The starting design is an 86-residue minibinder that lies against a largely helical face of WalR, a transcriptional regulatory protein from Planctomycetota.

Target sequence: MSFPHVSEQSPRAAKVLIAEDSIVIGNLLRFNLERAGLDATLAANGQEAIHLLQQEHFDILLTDYEMPILNGEQICDMLRNELHNHDMHIVMCSAKTLELDTDLMRQKYGIERLLQKPFSMTELVSVVRSLVSGRTDLLEIVV

Starting binder: QFEFEFSAEYVRDFVRYMMEGPKRYVSPEARIEGLKEFLEILGKSAEEIKSLFDYDDDELPEFRERLRAVFDRLIAEIEEEEEEEQ

Computed backbone of the complex, before any changes:
């Protein structure tokens, strides 16, 4: 039985930049994303995230909202308005239950998903899969 | 406690990943800090974790091996619980 074919060209793993200041949570995220077939890089704060964004290509930014140095919104602002990168998908994680500015943040930065903490690793992988769905230059994500 | 349930195999794989994974993303110090936090996630009390680290502030390699031993014991306990469910 065959299902959606991998492209005849040699597709690559989707690259995810994780901006997360908790060492254990960041590495659990990286561990699970890598097991699902993604190429994940961890930044421990916003400054490190911006540094990596200036040096490497990434398909997805997965950022926590509350971080020291530069918060998740500031990373998004720099990505879109300073680095002029409008192609990268953005997922933001937040512990807050009311997001009065959610529509504004989508409008300003093109944030595609906002994940309410706590969330499962299964939910995370599902969101990432949906964001890159249909990209023939990227490997299928293992669930 | 946790919303994510960890099998013995999962814990073993993640601990190995933290202890032996690429150094690019996790410094030796950060590996220790992350694994200390993982003990809390796996249900060790703050008192148990504090006791492990109050006893030993020595060099990282020796502490790392003691931490590995703690995880090996915890993994064995989880394996026993998994057997009881069968």
């Amino acid at each position: 039985m065959s299902f959606p074919h991998v492209s005849e060209q040699s597709p690559r793993a989707a690259k995810v930049l994780i901006a997360e200041d908790s060492i254990v949570i960041g590495n659990l995220l990286r561990f699970n994303l890598e097991r699902a077939g993604l190429d994940a890089t961890l930044a421990a704060n916003g400054q490190e995230a911006i540094h990596l964004l200036q040096q490497e290509h990434f398909d997805i930014l997965l950022t926590d909202y509350e971080m020291p140095i530069l918060n998740g919104e500031q990373i998004c602002d720099m990505l879109r308005n300073e680095l002029h990168n409008h192609d990268m998908h953005i997922v933001m994680c937040s512990a807050k239950t009311l997001e009065l500015d959610t529509d504004l943040m989508r409008q300003k930065y093109g944030i595609e998903r906002l994940l309410q903490k706590p969330f499962s690793m299964t939910e995370l992988v599902s969101v990432v899969r949906s964001l890159v769905s249909g990209r023939t230059d990227l490997l299928e994500i293992v669930v | 406690q946790f919303e994510f349930e960890f099998s013995a195999e999962y814990v073993r794989d993640f601990v190995r990943y933290m202890m032996e994974g690429p150094k690019r993303y996790v410094s030796p110090e950060a590996r220790i800090e992350g694994l200390k936090e993982f003990l809390e996630i796996l249900g060790k009390s703050a008192e148990e974790i504090k006791s492990l680290f109050d006893y030993d502030d020595d060099e990282l390699p020796e502490f790392r091996e003691r931490l590995r031993a703690v995880f090996d014991r915890l993994i064995a306990e989880i394996e026993e619980e998994e057997e009881e469910e069968q």

All structures and outcomes here come from computational prediction, and none has been tested experimentally.

The binder's first helix supplies much of the interface. Its Tyr10, Asp13, Phe14 and Tyr17 gather around the target's Phe31, with Tyr10 and Phe14 also reaching Leu28. From the second helix, Glu37, Phe38 and Ile41 cover the target's Val24, while the binder's N-terminal loop rests against the target's Pro118 and Met121. Each candidate carries substitutions in the binder and is compared with the incumbent, the leading design at that point.

Under K50M, predicted binding to the target is better. Position 50, in the third helix, makes no lasting target contact as lysine or methionine, so any effect is probably indirect. Elsewhere, the binder's Glu3 gains a backbone hydrogen bond to the target's Phe119, and its Tyr25 leaves the target's Thr41. This candidate becomes the incumbent.

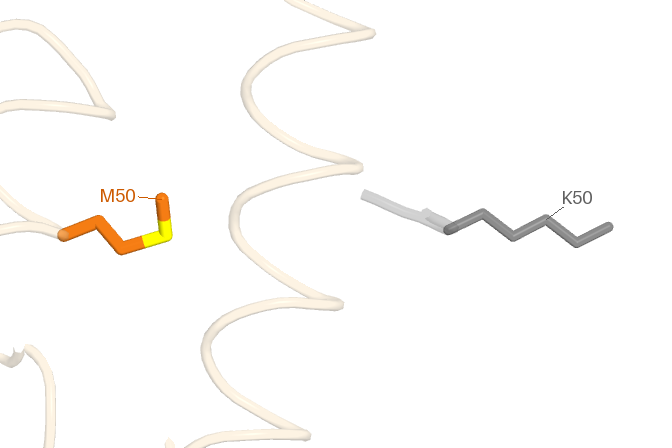
K50M, with the old binder overlaid on the new pose and no target residue near enough to draw; close-ups show old side chains in gray, new ones in orange and target residues in blue. Throughout, dashed lines are the polar contacts of just the one model drawn; the text goes by what most predictions agree on, which may be fewer bonds.

Adding Y10D should make binding much weaker. The binder's Tyr10 lies across the target's Leu28, Phe31, Asn32 and Arg35 and hydrogen-bonds to Asn32. The short aspartate only grazes Arg35, apparently gaining little here in return for the ring. The binder's Glu3 also loses its backbone bond.

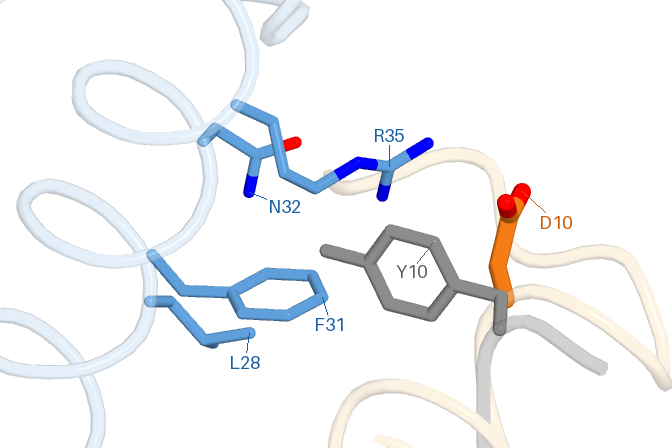
Y10D beside the target's Leu28, Phe31, Asn32 and Arg35.

For E3Y+G34A, computed binding is lower. The binder's Glu3 sits against the target's Phe119 and Ser120, but Tyr3 keeps neither these contacts nor the backbone bond. In the second helix, Ala34 meets the target's Ile23, which glycine only brushed, while the binder's Asp13 slips off the target's Phe31. Either substitution could be responsible.

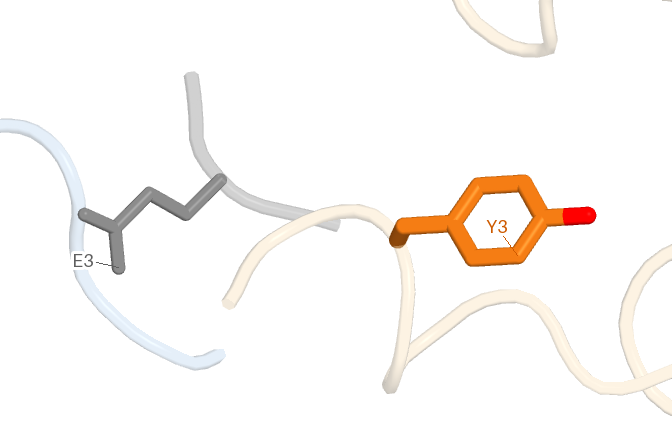
E3Y, with the old binder overlaid on the new pose and no target residue in range.

Next to the incumbent, the F4E+E37R candidate is predicted to bind about equally well. Glu4 gives up the phenylalanine's contact with the target's Leu28 but stays against Met121 and hydrogen-bonds to its backbone. Arg37 covers the target's Val24 as glutamate did. The binder's Gln1 and Phe2 find new contacts, but its Arg24 nears the like-charged Arg30 of the target. Gains and losses may cancel, and the incumbent stays.

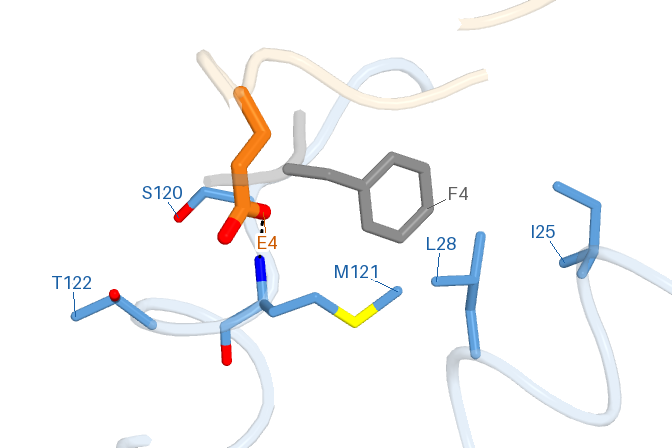
F4E with the target's Ile25, Leu28, Ser120, Met121 and Thr122.

Under F14I, modelled binding is far worse. The binder's Phe14 sits mid-interface among the target's Val24, Asn27, Leu28 and Phe31. With isoleucine, the binder has no reliable placement, which suggests that a smaller, branched side chain cannot stand in for the flat ring.

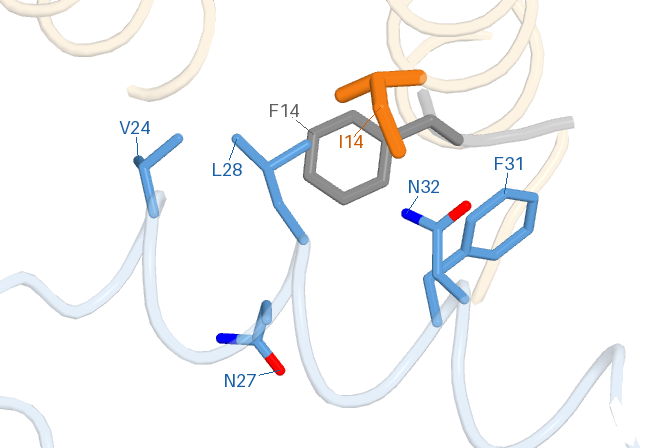
F14I among the target's Val24, Asn27, Leu28, Phe31 and Asn32.

Adding Y17R should weaken binding greatly. The binder's Tyr17 leans on the target's Arg30 and Phe31 and hydrogen-bonds to Arg30 and Glu34. Arginine removes the ring and would bring a positive charge near the target's Arg30, either of which could explain why the pose becomes uncertain.

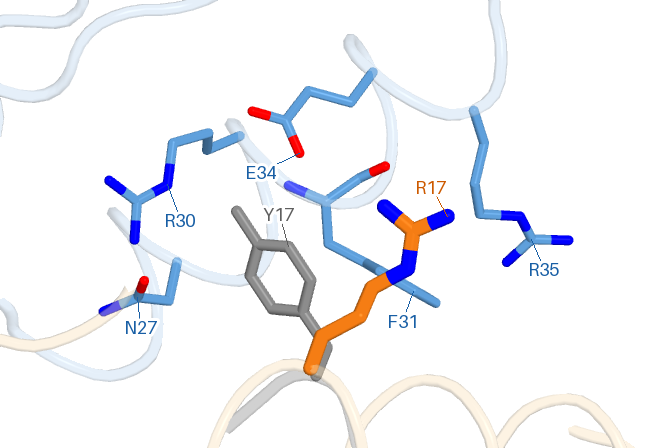
Y17R overlaid on the earlier pose, with the target's Asn27, Arg30, Phe31, Glu34 and Arg35.

For Y10D+D57E, predicted binding is much lower, with no dependable pose. The binder's Asp57 is a loop residue without a lasting target contact, and lengthening it evidently does not make up for losing the Tyr10 ring.

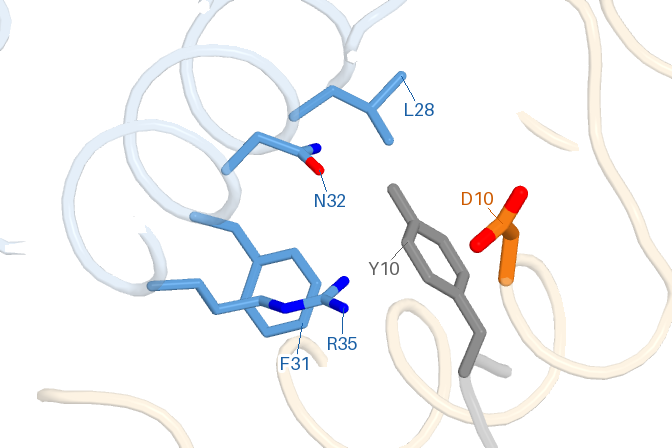
Y10D with the target's Leu28, Phe31, Asn32 and Arg35.

Next to the incumbent, the F14M candidate is expected to bind far worse. Methionine is hydrophobic and flexible, yet the binder no longer settles convincingly on the target. Hydrophobicity alone seems insufficient in the space around the target's Leu28 and Phe31.

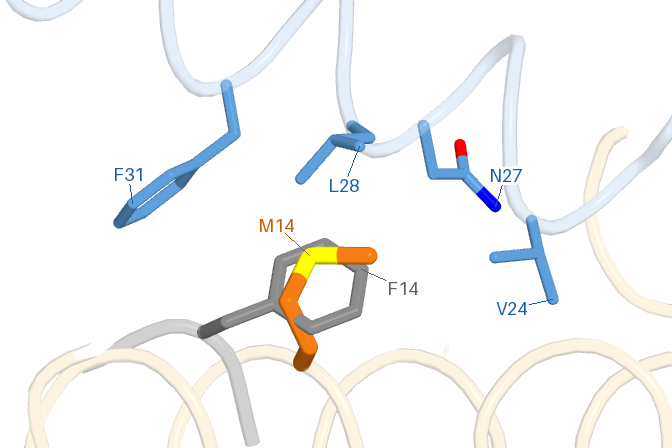
F14M among the target's Val24, Asn27, Leu28 and Phe31.

Under F14W, computed binding is far worse. Tryptophan keeps an aromatic face but is bulkier, and the pose is again unreliable. Taken with isoleucine and methionine, this suggests that the site selects phenylalanine's particular size and shape.

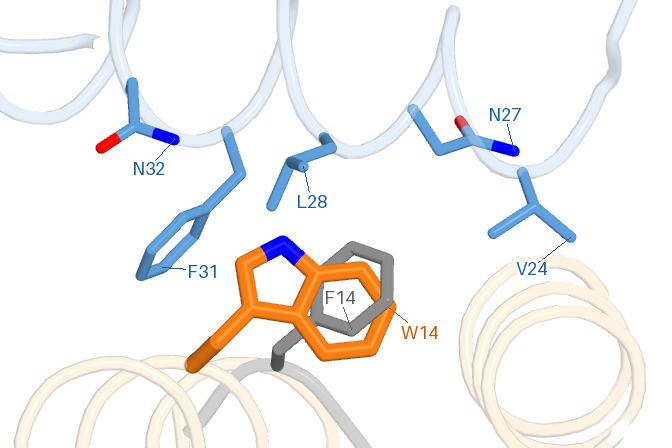
F14W among the target's Val24, Asn27, Leu28, Phe31 and Asn32.

Adding Y10D+E37G should make binding tighter. Asp10 gives up the tyrosine's broad contacts but now forms a salt bridge with the target's Arg35. Gly37 only skims the target's Val24, the binder's Phe6 moves onto the target's Leu28, and the binder's Glu3 loses its backbone bond.

Since Y10D alone was strongly unfavorable, E37G makes the difference in this pairing, although it is never tried by itself. Removing that side chain may let the binder shift enough for the salt bridge to form. This candidate, which retains K50M, becomes the incumbent.

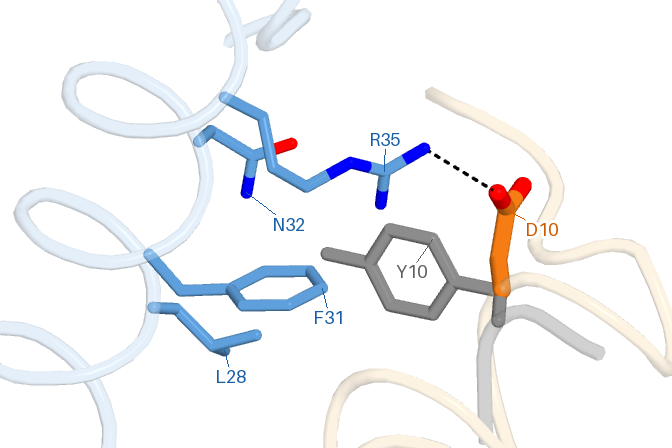
Y10D alongside the target's Leu28, Phe31, Asn32 and Arg35.

For F2M+G34A, modelled binding is much lower. In the incumbent, the binder's Phe2 rests on the target's Ile25, and its Gly34 lies just within reach of the target's Ile23 and Val24. The candidate has no trustworthy pose, and this pair alone cannot show which change matters.

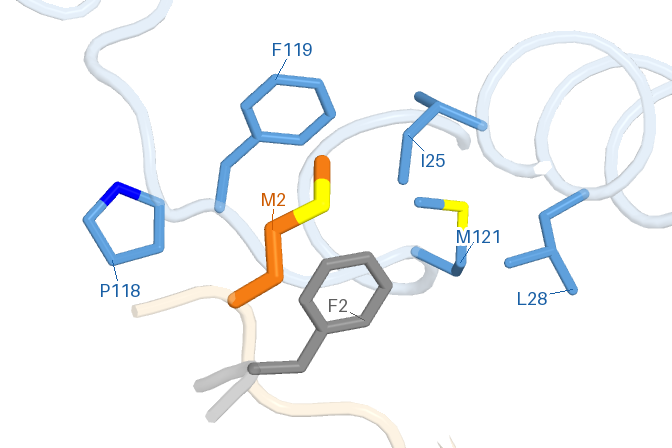
F2M with the target's Ile25, Leu28, Pro118, Phe119 and Met121.

Next to the incumbent, the A30E candidate is predicted to bind far worse. The binder's Ala30 fits against the target's hydrophobic Ile23, which the longer, charged glutamate hardly reaches. The binder's Tyr17 also parts from the target's Asn27, and its Arg24 loses a salt bridge to the target's Glu48. The substitution seems to disturb how the wider interface sits.

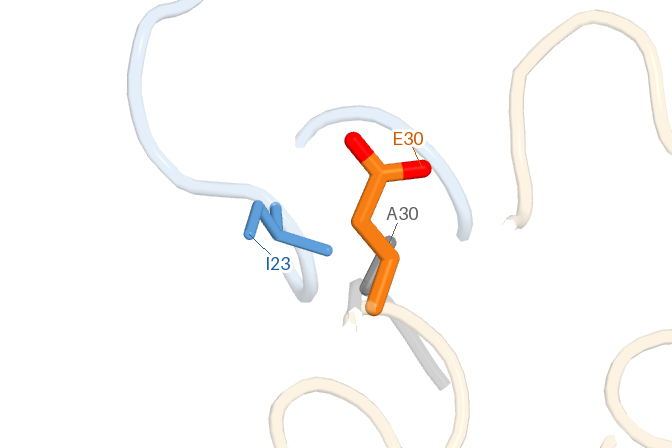
A30E beside the target's Ile23.

Under F2M, expected binding is far worse. This substitution alone is enough to leave the pose uncertain. The ring's contact with the target's Ile25 may hold the binder's N-terminal loop in place better than a flexible methionine can.

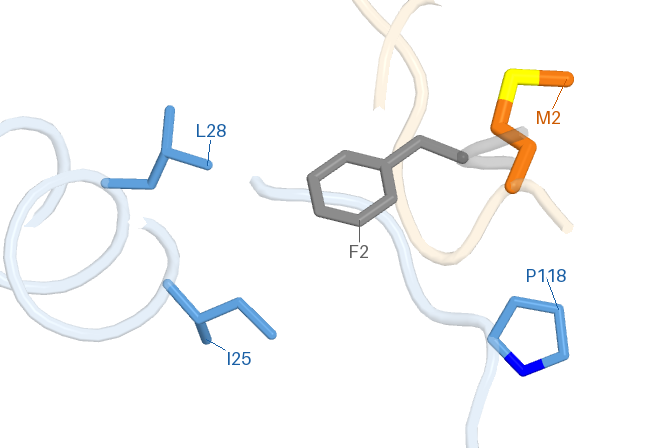
F2M near the target's Ile25, Leu28 and Pro118.

Adding V11A should make binding much weaker. Neither residue has a lasting target contact, yet the binder's Tyr17 exchanges the target's Asn27 for Glu34, and its Arg24 salt bridge disappears. Valine may brace the first helix within the binder, though the contacts do not establish a cause.

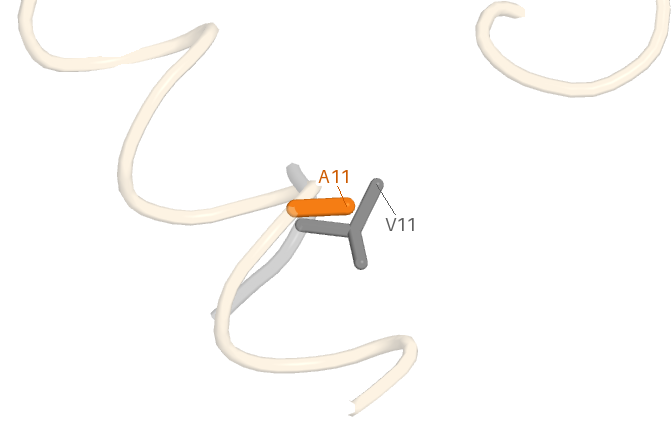
V11A, with no target residue near enough to draw.

For G34A, predicted binding is much lower, and the binder's placement becomes doubtful. Alanine adds only a methyl group, but the second helix passes close to the target's Ile23 and Val24 here and may have little room to spare. Both earlier candidates containing Ala34 also fell short.

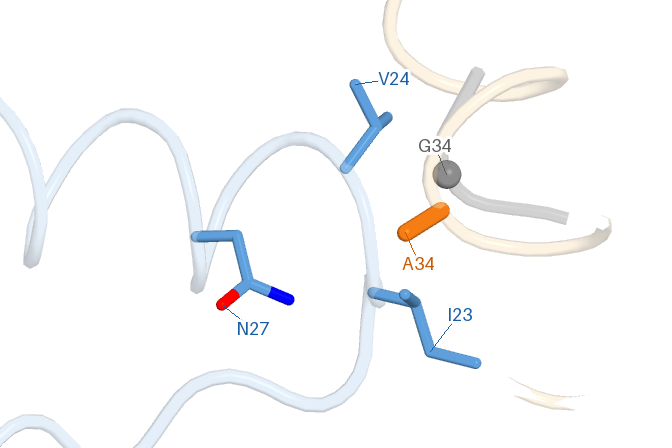
G34A overlaid on the earlier pose, with the target's Ile23, Val24 and Asn27.

Next to the incumbent, the E3Y+G43E candidate is computed to bind far worse. The binder's Glu3 now only brushes the target's Pro118, and its loop residue Gly43 has no lasting target contact. So little is at stake directly that the contacts do not explain the loss of a reliable pose.

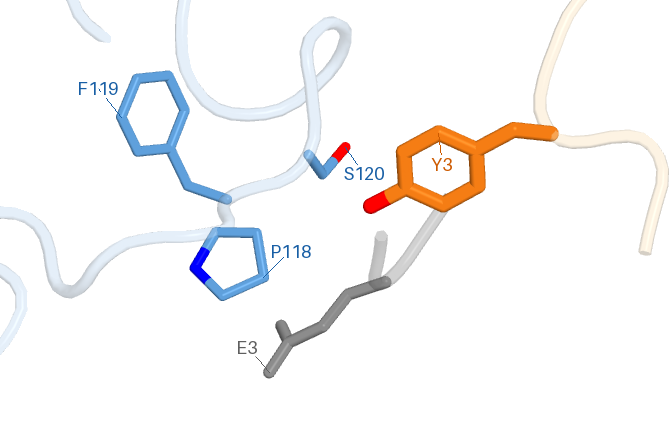
E3Y overlaid on the earlier pose, with the target's Pro118, Phe119 and Ser120.

Under F6M, modelled binding is far worse. The binder's Phe6 covers the target's Leu28, which methionine scarcely touches. The binder's Tyr17 and Tyr25 lose hydrogen bonds to the target's Asn27 and Leu42 backbone, respectively, and the Arg24 salt bridge goes too. The ring may matter because it covers surface that the binder's Tyr10 once occupied.

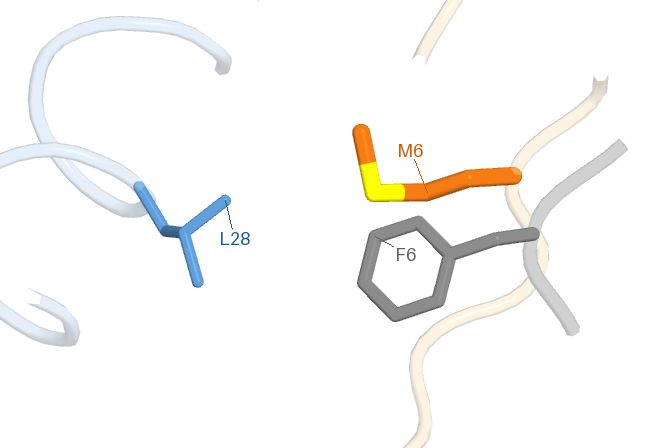
F6M beside the target's Leu28.

Adding E3Y+A30E should make binding weaker. Tyr3 settles against the target's Pro118, and Glu30 contacts the target's Ile23 while forming a salt bridge with its Arg30. The drop is smaller than with A30E alone, but the binder again loses the links from its Tyr17 to the target's Asn27 and from its Arg24 to the target's Glu48. The new contacts apparently do not repay those losses.

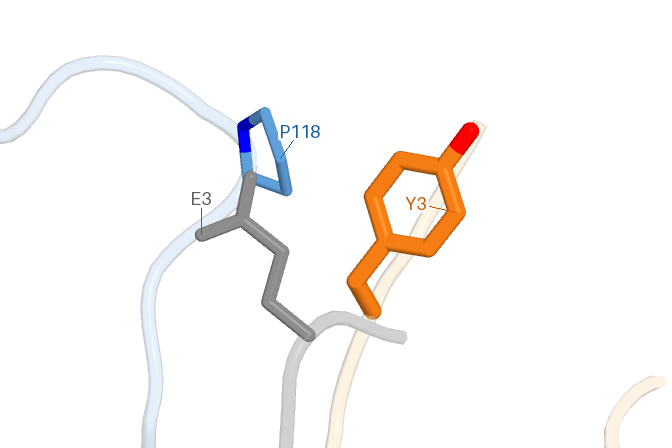
E3Y beside the target's Pro118.

The best design overall is therefore K50M+Y10D+E37G, which has a confidently modelled interface and is predicted to bind far better than the starting design.

Final binder: QFEFEFSAEDVRDFVRYMMEGPKRYVSPEARIEGLKGFLEILGKSAEEIMSLFDYDDDELPEFRERLRAVFDRLIAEIEEEEEEEQ

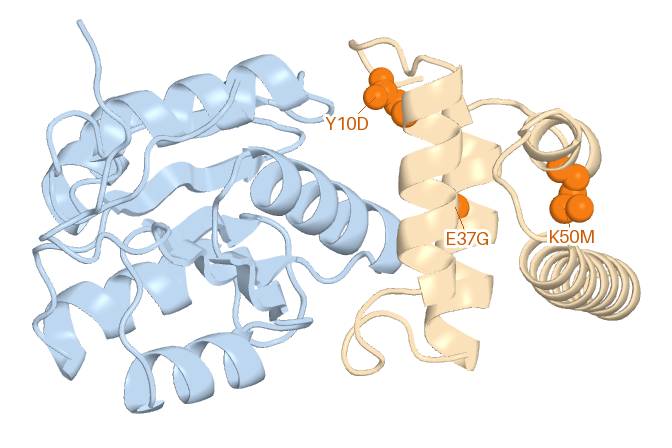
The final complex, with the target in pale blue, the binder in pale orange and the side chains that differ from the start as orange spheres.

The predictions favor a binder that covers this target's hydrophobic patch with aromatic rings: Phe14 against the target's Asn27, Leu28 and Phe31, Tyr17 against its Asn27 and Phe31, Phe6 on its Leu28, and Phe2 on its Ile25. The binder's Phe4, Phe38 and Ile41 extend that cover, although position 4 tolerates glutamate in one paired change.

Around the patch, the favored design pairs its Asp10 with the target's Arg35 and its Arg24 with the target's Glu48, and hydrogen-bonds through its Tyr17 and Tyr25. Aspartate at position 10 is favored only alongside Gly37. Facing the target's Ile23 and Val24, the predictions prefer small residues at binder positions 30 and 34, and away from the interface they favor Val11 and Met50.

They argue against replacing the binder's rings at 2, 6, 14 and 17, even with hydrophobic alternatives where these were tried, against enlarging its Ala30 or Gly34, and against gaining a local contact at the expense of the polar links to the target's Asn27 and Glu48.